# Nanobody recognition of a Brevibacillus SCP-2 protein

The surface covered by the nanobody lay where a helical segment of the target, an SCP-2 sterol transfer family protein from Brevibacillus, ran beside a pair of strands joined by a short turn. The helical part offered charged, polar and hydrophobic side chains, while the strands and turn offered backbone groups for hydrogen bonding.

Target sequence: MTTRIENLLDEMLVRLQRKKHLWPVMMGWERRIGIVTEDTQIRWQLVFSREGSMCQEWNGTEQPDLVVRGREQEIGMLLEGDEMRYVIAKQKVKMTGTCRDQLKLDALFRLTCK

Starting nanobody sequence: QWQLVESGGGLVQAGGSLRLSCTASGFTFSTYAMGWYRQTAGNEREWVAFITRLGRTVYADSVKGRFTISRDNAKNTVYLQMNSLKPEDTAVYYCAASRNIPTPSAESFYDYWGQGTPVTVSS

Backbone model:
Amino acid sequence: MTTRIENLLDEMLVRLQRKKHLWPVMMGWERRIGIVTEDTQIRWQLVFSREGSMCQEWNGTEQPDLVVRGREQEIGMLLEGDEMRYVIAKQKVKMTGTCRDQLKLDALFRLTCK
Amino acid sequence: QWQLVESGGGLVQAGGSLRLSCTASGFTFSTYAMGWYRQTAGNEREWVAFITRLGRTVYADSVKGRFTISRDNAKNTVYLQMNSLKPEDTAVYYCAASRNIPTPSAESFYDYWGQGTPVTVSS
Repeated sequence: MTTRIENLLDEMLVRLQRKKHLWPVMMGWERRIGIVTEDTQIRWQLVFSREGSMCQEWNGTEQPDLVVRGREQEIGMLLEGDEMRYVIAKQKVKMTGTCRDQLKLDALFRLTCK
Repeated sequence: QWQLVESGGGLVQAGGSLRLSCTASGFTFSTYAMGWYRQTAGNEREWVAFITRLGRTVYADSVKGRFTISRDNAKNTVYLQMNSLKPEDTAVYYCAASRNIPTPSAESFYDYWGQGTPVTVSS
């Protein structure tokens, strides 16, 4: 069964693929990003590696470099690729991880907006 | 033992259509993203189309609106429907499988490649 969050992550990765001008932003950045919905208990991860990007369930065997937590509604708004909704949702979700990594992730989300 | 087998290539007049198929075995097809590439003599392979494991599609600008990639996980098969063919579409077409969606910052890395099927579009 495909969850809404899985579907939105797949769509976001496709938008990233379409934006080849983002290559400098992605160079050498290999990270695992946990996505957690606190109300519906969905746990997914977004993985960037040398081989490309993917999304998969987070079963707790690997520790993410960053975690984004919030309600499913706000997580969905964060991932939809609408710049106004991203700004609103960002104020309502919690991000952990280093400041540098959070800034990079924010840049990626904003640059992959529709 | 994995295998990707392309079929459906051939000779066609400009403006015509062809449907390429690529059937997979030896790995769990439904967990892989699939792509089509093409290559002319003396040139590097050119990306044509890509389909995620969830069915989202991405096309090169040169084929957008003319080609359609699709997949049938029950048949372990990915398709490329090629319409309004032009002489510049002449190439050997390859399918490929990857667990990852290639990022703009990384070279494409595919786990498996097919042997290729030739397509010739005459004017």

All structures and effects on binding described here came from computational prediction, and none from experiment. Each variant was made from the best design so far, called the baseline, and compared with it. Residues are numbered sequentially along each chain rather than by an antibody scheme, and all mutations were in the nanobody.

(1) After Ile101Val + Phe109Pro, the predicted affinity for the target was about the same. In CDR3, valine kept isoleucine's packing against target Leu13 and Gln17 and its backbone pairing with Ser53, to which it added another hydrogen bond. Pro109 largely gave up the contact with target Glu51, but nanobody Ala106 and Glu107 engaged the target's turn, perhaps in compensation. The starting design remained the baseline.

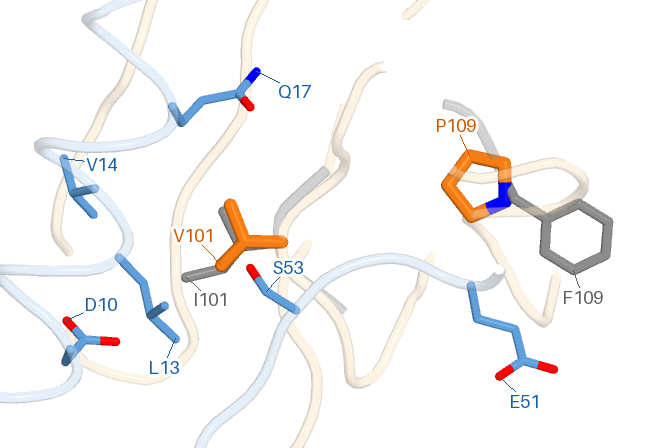
Ile101Val + Phe109Pro beside target Leu13, Gln17, Glu51 and Ser53, with old side chains gray, new ones orange and target residues blue. Throughout, dashed lines are the polar contacts of just the one model drawn; the discussion ignores those that don't recur across predictions.

(2) Leu54Gly + Pro102Phe: a far worse binder in the prediction. Leu54 in CDR2 had rested against target Thr2, Glu6 and Asp10, while Pro102 in CDR3 had grazed Gln17. The variant could not be placed with confidence, so lost leucine packing and a less constrained CDR3 were only possible explanations.

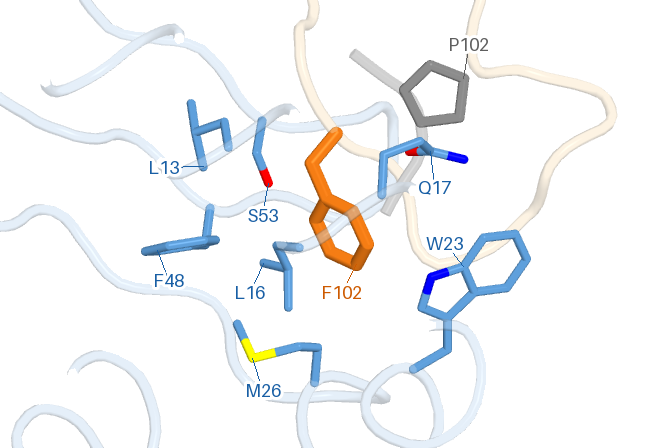
Pro102Phe with target residues including Leu13, Leu16, Gln17 and Trp23.

(3) By the model's reckoning, the Arg56Asn + Phe109Tyr variant was about as good a binder as the baseline. Arg56 in CDR2 had formed a salt bridge with target Asp10, hydrogen bonds with Asn7, and packing contacts with Asp10, Glu11 and Val14. Asparagine made only a hydrogen bond to Asp10, while Tyr109 reached target Arg50 as well as Glu51. Either the arginine network mattered less than its extent suggested, or tyrosine offset the loss. Neither mutation was kept.

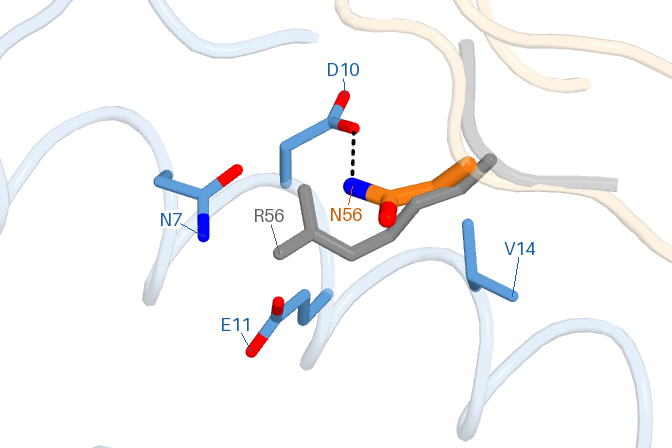
Arg56Asn with target Asn7, Asp10, Glu11 and Val14.

(4) Variant Asn100Ser + Ser105Gly behaved in the model as a binder roughly equivalent to the baseline and was set aside. Asn100 in CDR3 had lain along target Glu51 through Met54, whereas the shorter serine met only Gly52. Gly105 lost a marginal contact with target Met27. The missing contacts apparently contributed little.

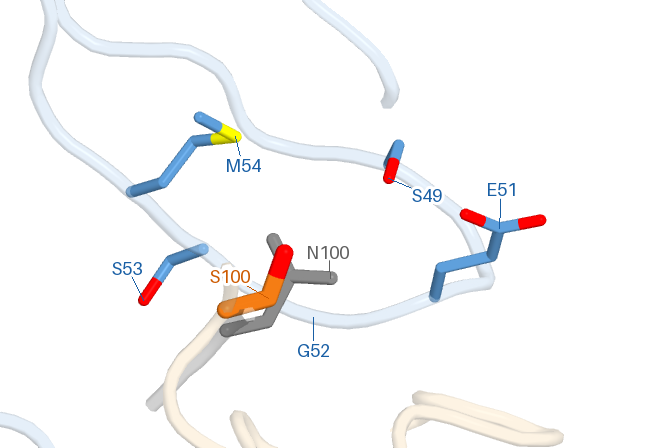
Asn100Ser with target Ser49 and Glu51 through Met54.

(5) After Val58Glu + Asn100Tyr, the computed affinity was essentially unchanged, and the baseline stood. Val58 in CDR2 had only skimmed the helix. Glutamate formed a salt bridge with target Arg18, but the backbone of nanobody Thr57 lost its hydrogen bond to that arginine, possibly an even exchange. Tyr100 covered the same target residues as asparagine.

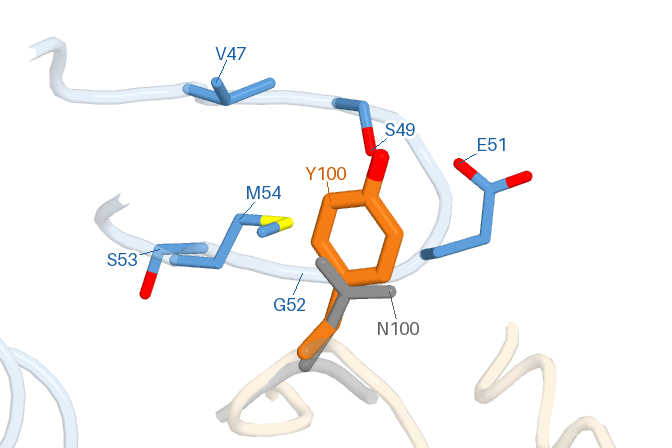
Asn100Tyr with target Val47, Ser49 and Glu51 through Met54.

(6) Ile101Lys + Ser105Phe: a much poorer predicted binder, with no reliable placement on the target. Ile101 had packed against target Leu13 and Gln17, and Ser105 had just reached Met27. Burying a charge beside leucine could have been costly, although the bulk of Phe105 might also have interfered.

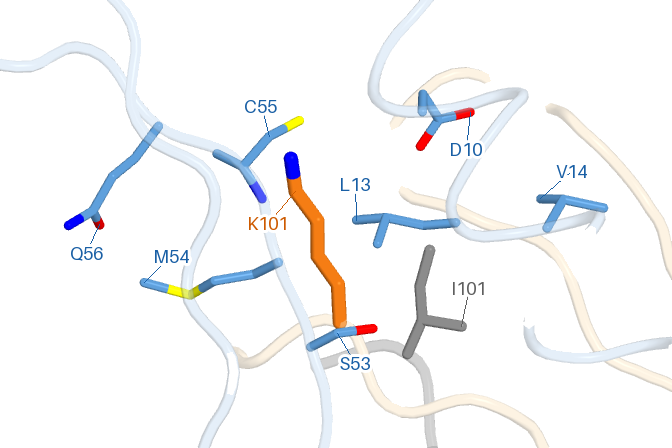
Ile101Lys, laid onto the baseline pose, with target residues including Asp10, Leu13, Val14 and Ser53.

(7) By the model's reckoning, the Leu54Tyr + Val58Tyr variant was a far weaker binder than the baseline. Large aromatic rings replaced both the leucine against target Thr2, Glu6 and Asp10 and the valine near Val14, Gln17 and Arg18. Crowding between CDR2 and the helix was plausible, but the complex was too uncertain to show it.

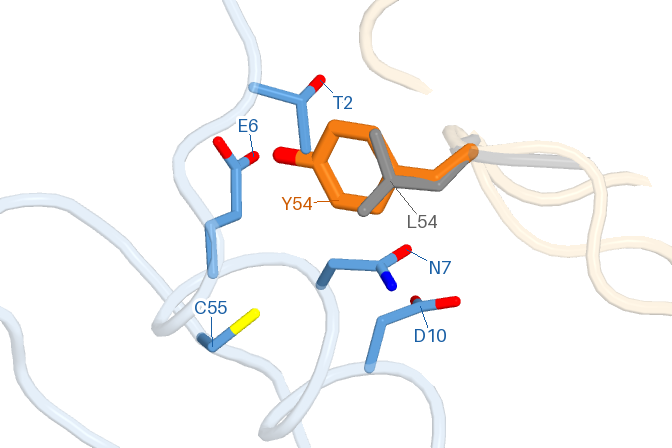
Leu54Tyr, laid onto the baseline pose, with target Thr2, Glu6, Asn7, Asp10 and Cys55.

(8) Variant Ile101His + Pro102Asn behaved as a compromised binder in the prediction. His101 retained target Leu13 and the Ser53 backbone pairing and gained a hydrogen bond to Asp10, but no longer packed against Gln17. The Asn102 backbone bonded to that glutamine, and nanobody Val58 met target Arg18. The new polar contacts may not have repaid the loss of an aliphatic side chain and a rigid proline.

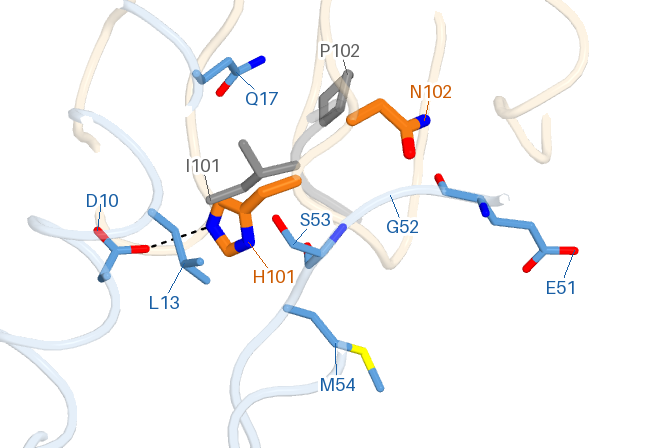
Ile101His + Pro102Asn with target residues including Asp10, Leu13, Gln17 and Ser53.

(9) After Thr52Arg + Arg99Tyr, the expected affinity was far lower, and no dependable binding geometry emerged. Thr52 in CDR2 had packed against target Asp10 and hydrogen-bonded to it, while Arg99 in CDR3 had only brushed Met54. Despite its complementary charge, arginine may have been too long for the space beside Asp10, though its effect could not be separated from that of Tyr99.

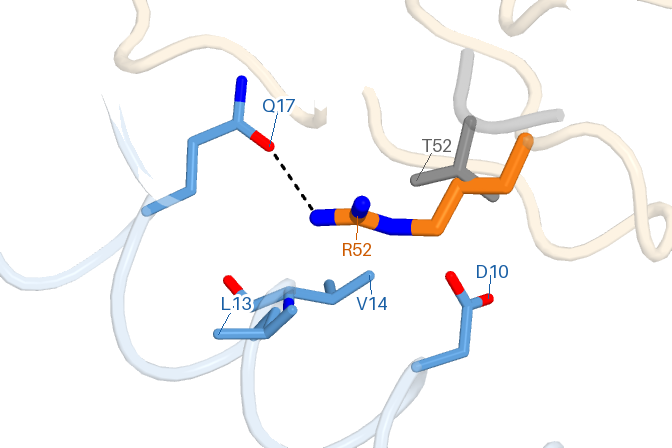
Thr52Arg with target Asp10, Leu13, Val14 and Gln17.

(10) Arg99Asp + Glu107Ala: a worse binder, as modelled. Aspartate, like arginine, scarcely reached target Met54, and alanine lost only a glancing contact with target Arg50. These small differences did not explain the result.

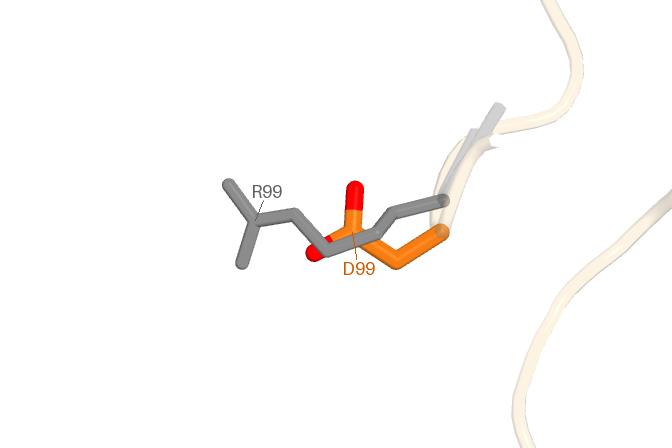
Arg99Asp, with no target residue close enough to be drawn.

(11) The model judged the Arg99Met + Ile101His variant a weaker binder than the baseline. Met99 made no consistent contact. His101 lost the backbone pairing with target Ser53 and the firm packing on Leu13 and Gln17, while nanobody Asn100 lost its contacts with target Glu51 and Gly52. Both histidine variants had thus fared worse, which suggested, without isolating it, an aliphatic preference at position 101.

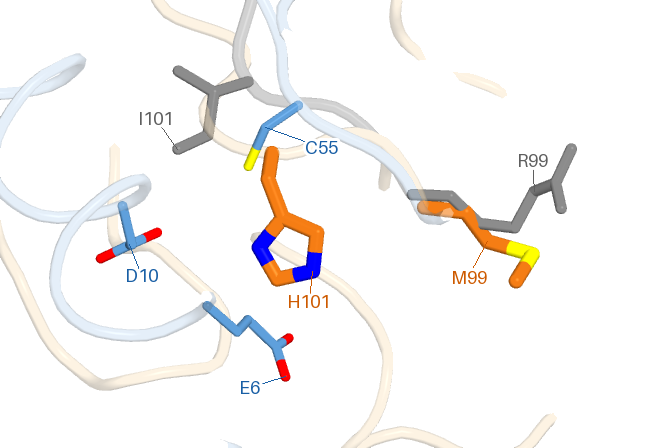
Arg99Met + Ile101His with target Glu6, Asp10 and Cys55, the old binder laid onto the new pose.

(12) Variant Asn100Thr + Pro102Arg behaved as an impaired binder in the calculation. Of the target stretch covered by asparagine, Thr100 kept only Met54. Arg102 made more contact than proline, packing on target Glu51 and bonding through its backbone to Gln17. Since reduced contact at position 100 had been tolerated with serine, loss of the proline's conformational restraint was a reasonable suspect.

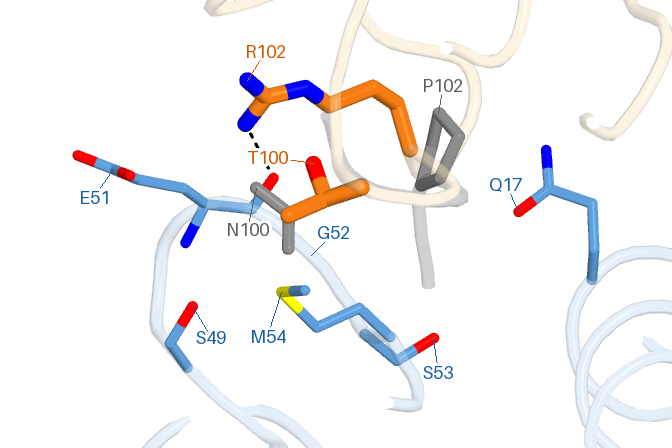
Asn100Thr + Pro102Arg with target Gln17, Ser49 and Glu51 through Met54.

(13) After Thr103Val + Ser105Gly, the modelled affinity stayed about level. Valine, similar in shape to threonine, preserved the CDR3 packing on target Gly52, and glycine again shed the faint Met27 contact. The starting design was still the baseline.

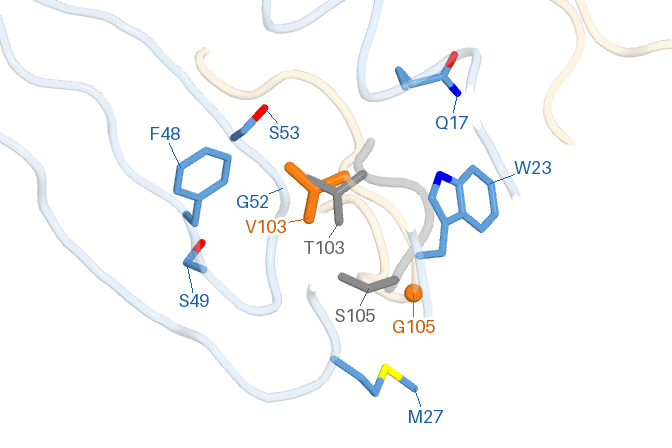
Thr103Val + Ser105Gly with target residues including Trp23, Met27 and Gly52.

(14) Arg53Tyr + Ala106Gly: a better predicted binder, which became the baseline. In CDR2, a salt bridge to target Glu6 gave way to a hydrogen bond from tyrosine. In CDR3, Gly106 lightly touched target Ser49 and Arg50, where alanine had made no lasting contact, and nanobody Pro104 gained packing on target Met26. Glycine may have let the loop settle closer, but either mutation could have supplied the gain.

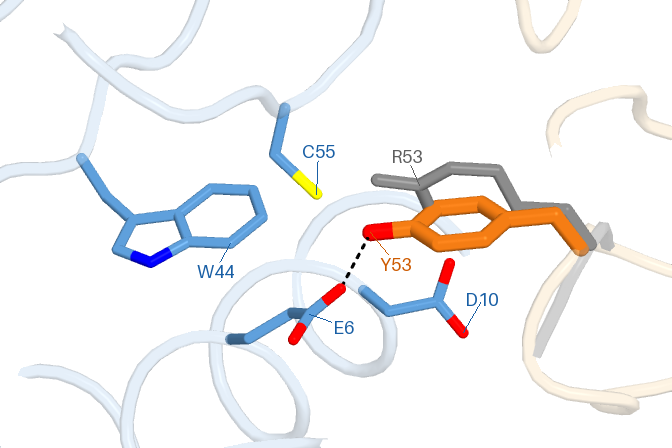
Arg53Tyr with target Glu6, Asp10, Trp44 and Cys55.

(15) By the model's reckoning, the Asn100Trp + Thr103Asn variant was a stronger binder than the new baseline, and both mutations were carried forward. In that baseline, Asn100 had covered target Glu51 through Ser53; the broad indole also reached Val47, Ser49 and Met54. Thr103 had packed on target Gly52 and Ser53 and bonded to the Ser53 backbone, whereas asparagine packed on Trp23 and Gly52 and bonded to the backbone of Ser49 and Arg50. Wider burial of the strands and a polar match to the turn may both have helped.

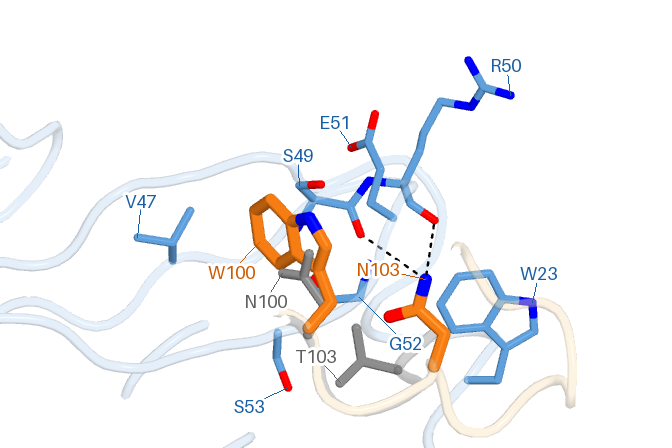
Asn100Trp + Thr103Asn with target Trp23, Val47 and Ser49 through Ser53.

(16) Variant Ser105Gly + Ser108Tyr was predicted to bind much like the baseline and was not adopted. Ser105 by now packed on target Trp23, which glycine hardly reached. Tyr108 found no stable partner in place of serine's slight contact with target Glu51. Neither serine appeared essential.

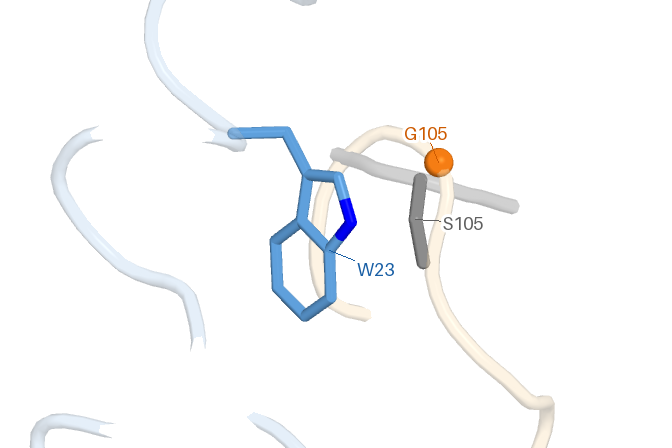
Ser105Gly with target Trp23.

The best design was variant 15, carrying Arg53Tyr + Asn100Trp + Thr103Asn + Ala106Gly. It was predicted to bind far better than the starting nanobody, and its interface was modelled with confidence.

Final sequence: QWQLVESGGGLVQAGGSLRLSCTASGFTFSTYAMGWYRQTAGNEREWVAFITYLGRTVYADSVKGRFTISRDNAKNTVYLQMNSLKPEDTAVYYCAASRWIPNPSGESFYDYWGQGTPVTVSS

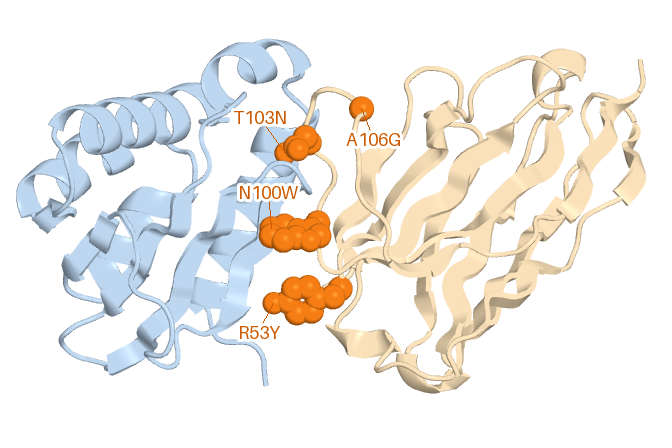
The whole final complex, with the target pale blue, the nanobody pale orange and the side chains that differ from the start as orange spheres.

On the target helix, the predictions favored a CDR2 with compact, polar Thr52 at Asp10, aliphatic Leu54 against Thr2, Glu6 and Asp10, and Tyr53 hydrogen-bonded to Glu6. In CDR3 they favored isoleucine or valine at position 101, lying against target Leu13 and Gln17 with its backbone paired to Ser53. Around it, the preferred arrangement placed a broad Trp100 over the strands, a hydrogen-bonding Asn103 at the turn, Pro104 against target Lys20, Trp23 and Met26, and a flexible glycine at nanobody position 106. The gains came in pairs, so no single mutation could be credited.

The predictions disfavored variants with lysine or histidine at nanobody position 101, glycine or tyrosine at 54, arginine at 52, or any tested replacement of Arg99 or Pro102, although each change came with a second mutation. Extra salt bridges and hydrogen bonds were no guarantee of better predicted binding. The target appeared to prefer a binder that kept its aliphatic packing on the helix while fitting more fully over the strands and turn.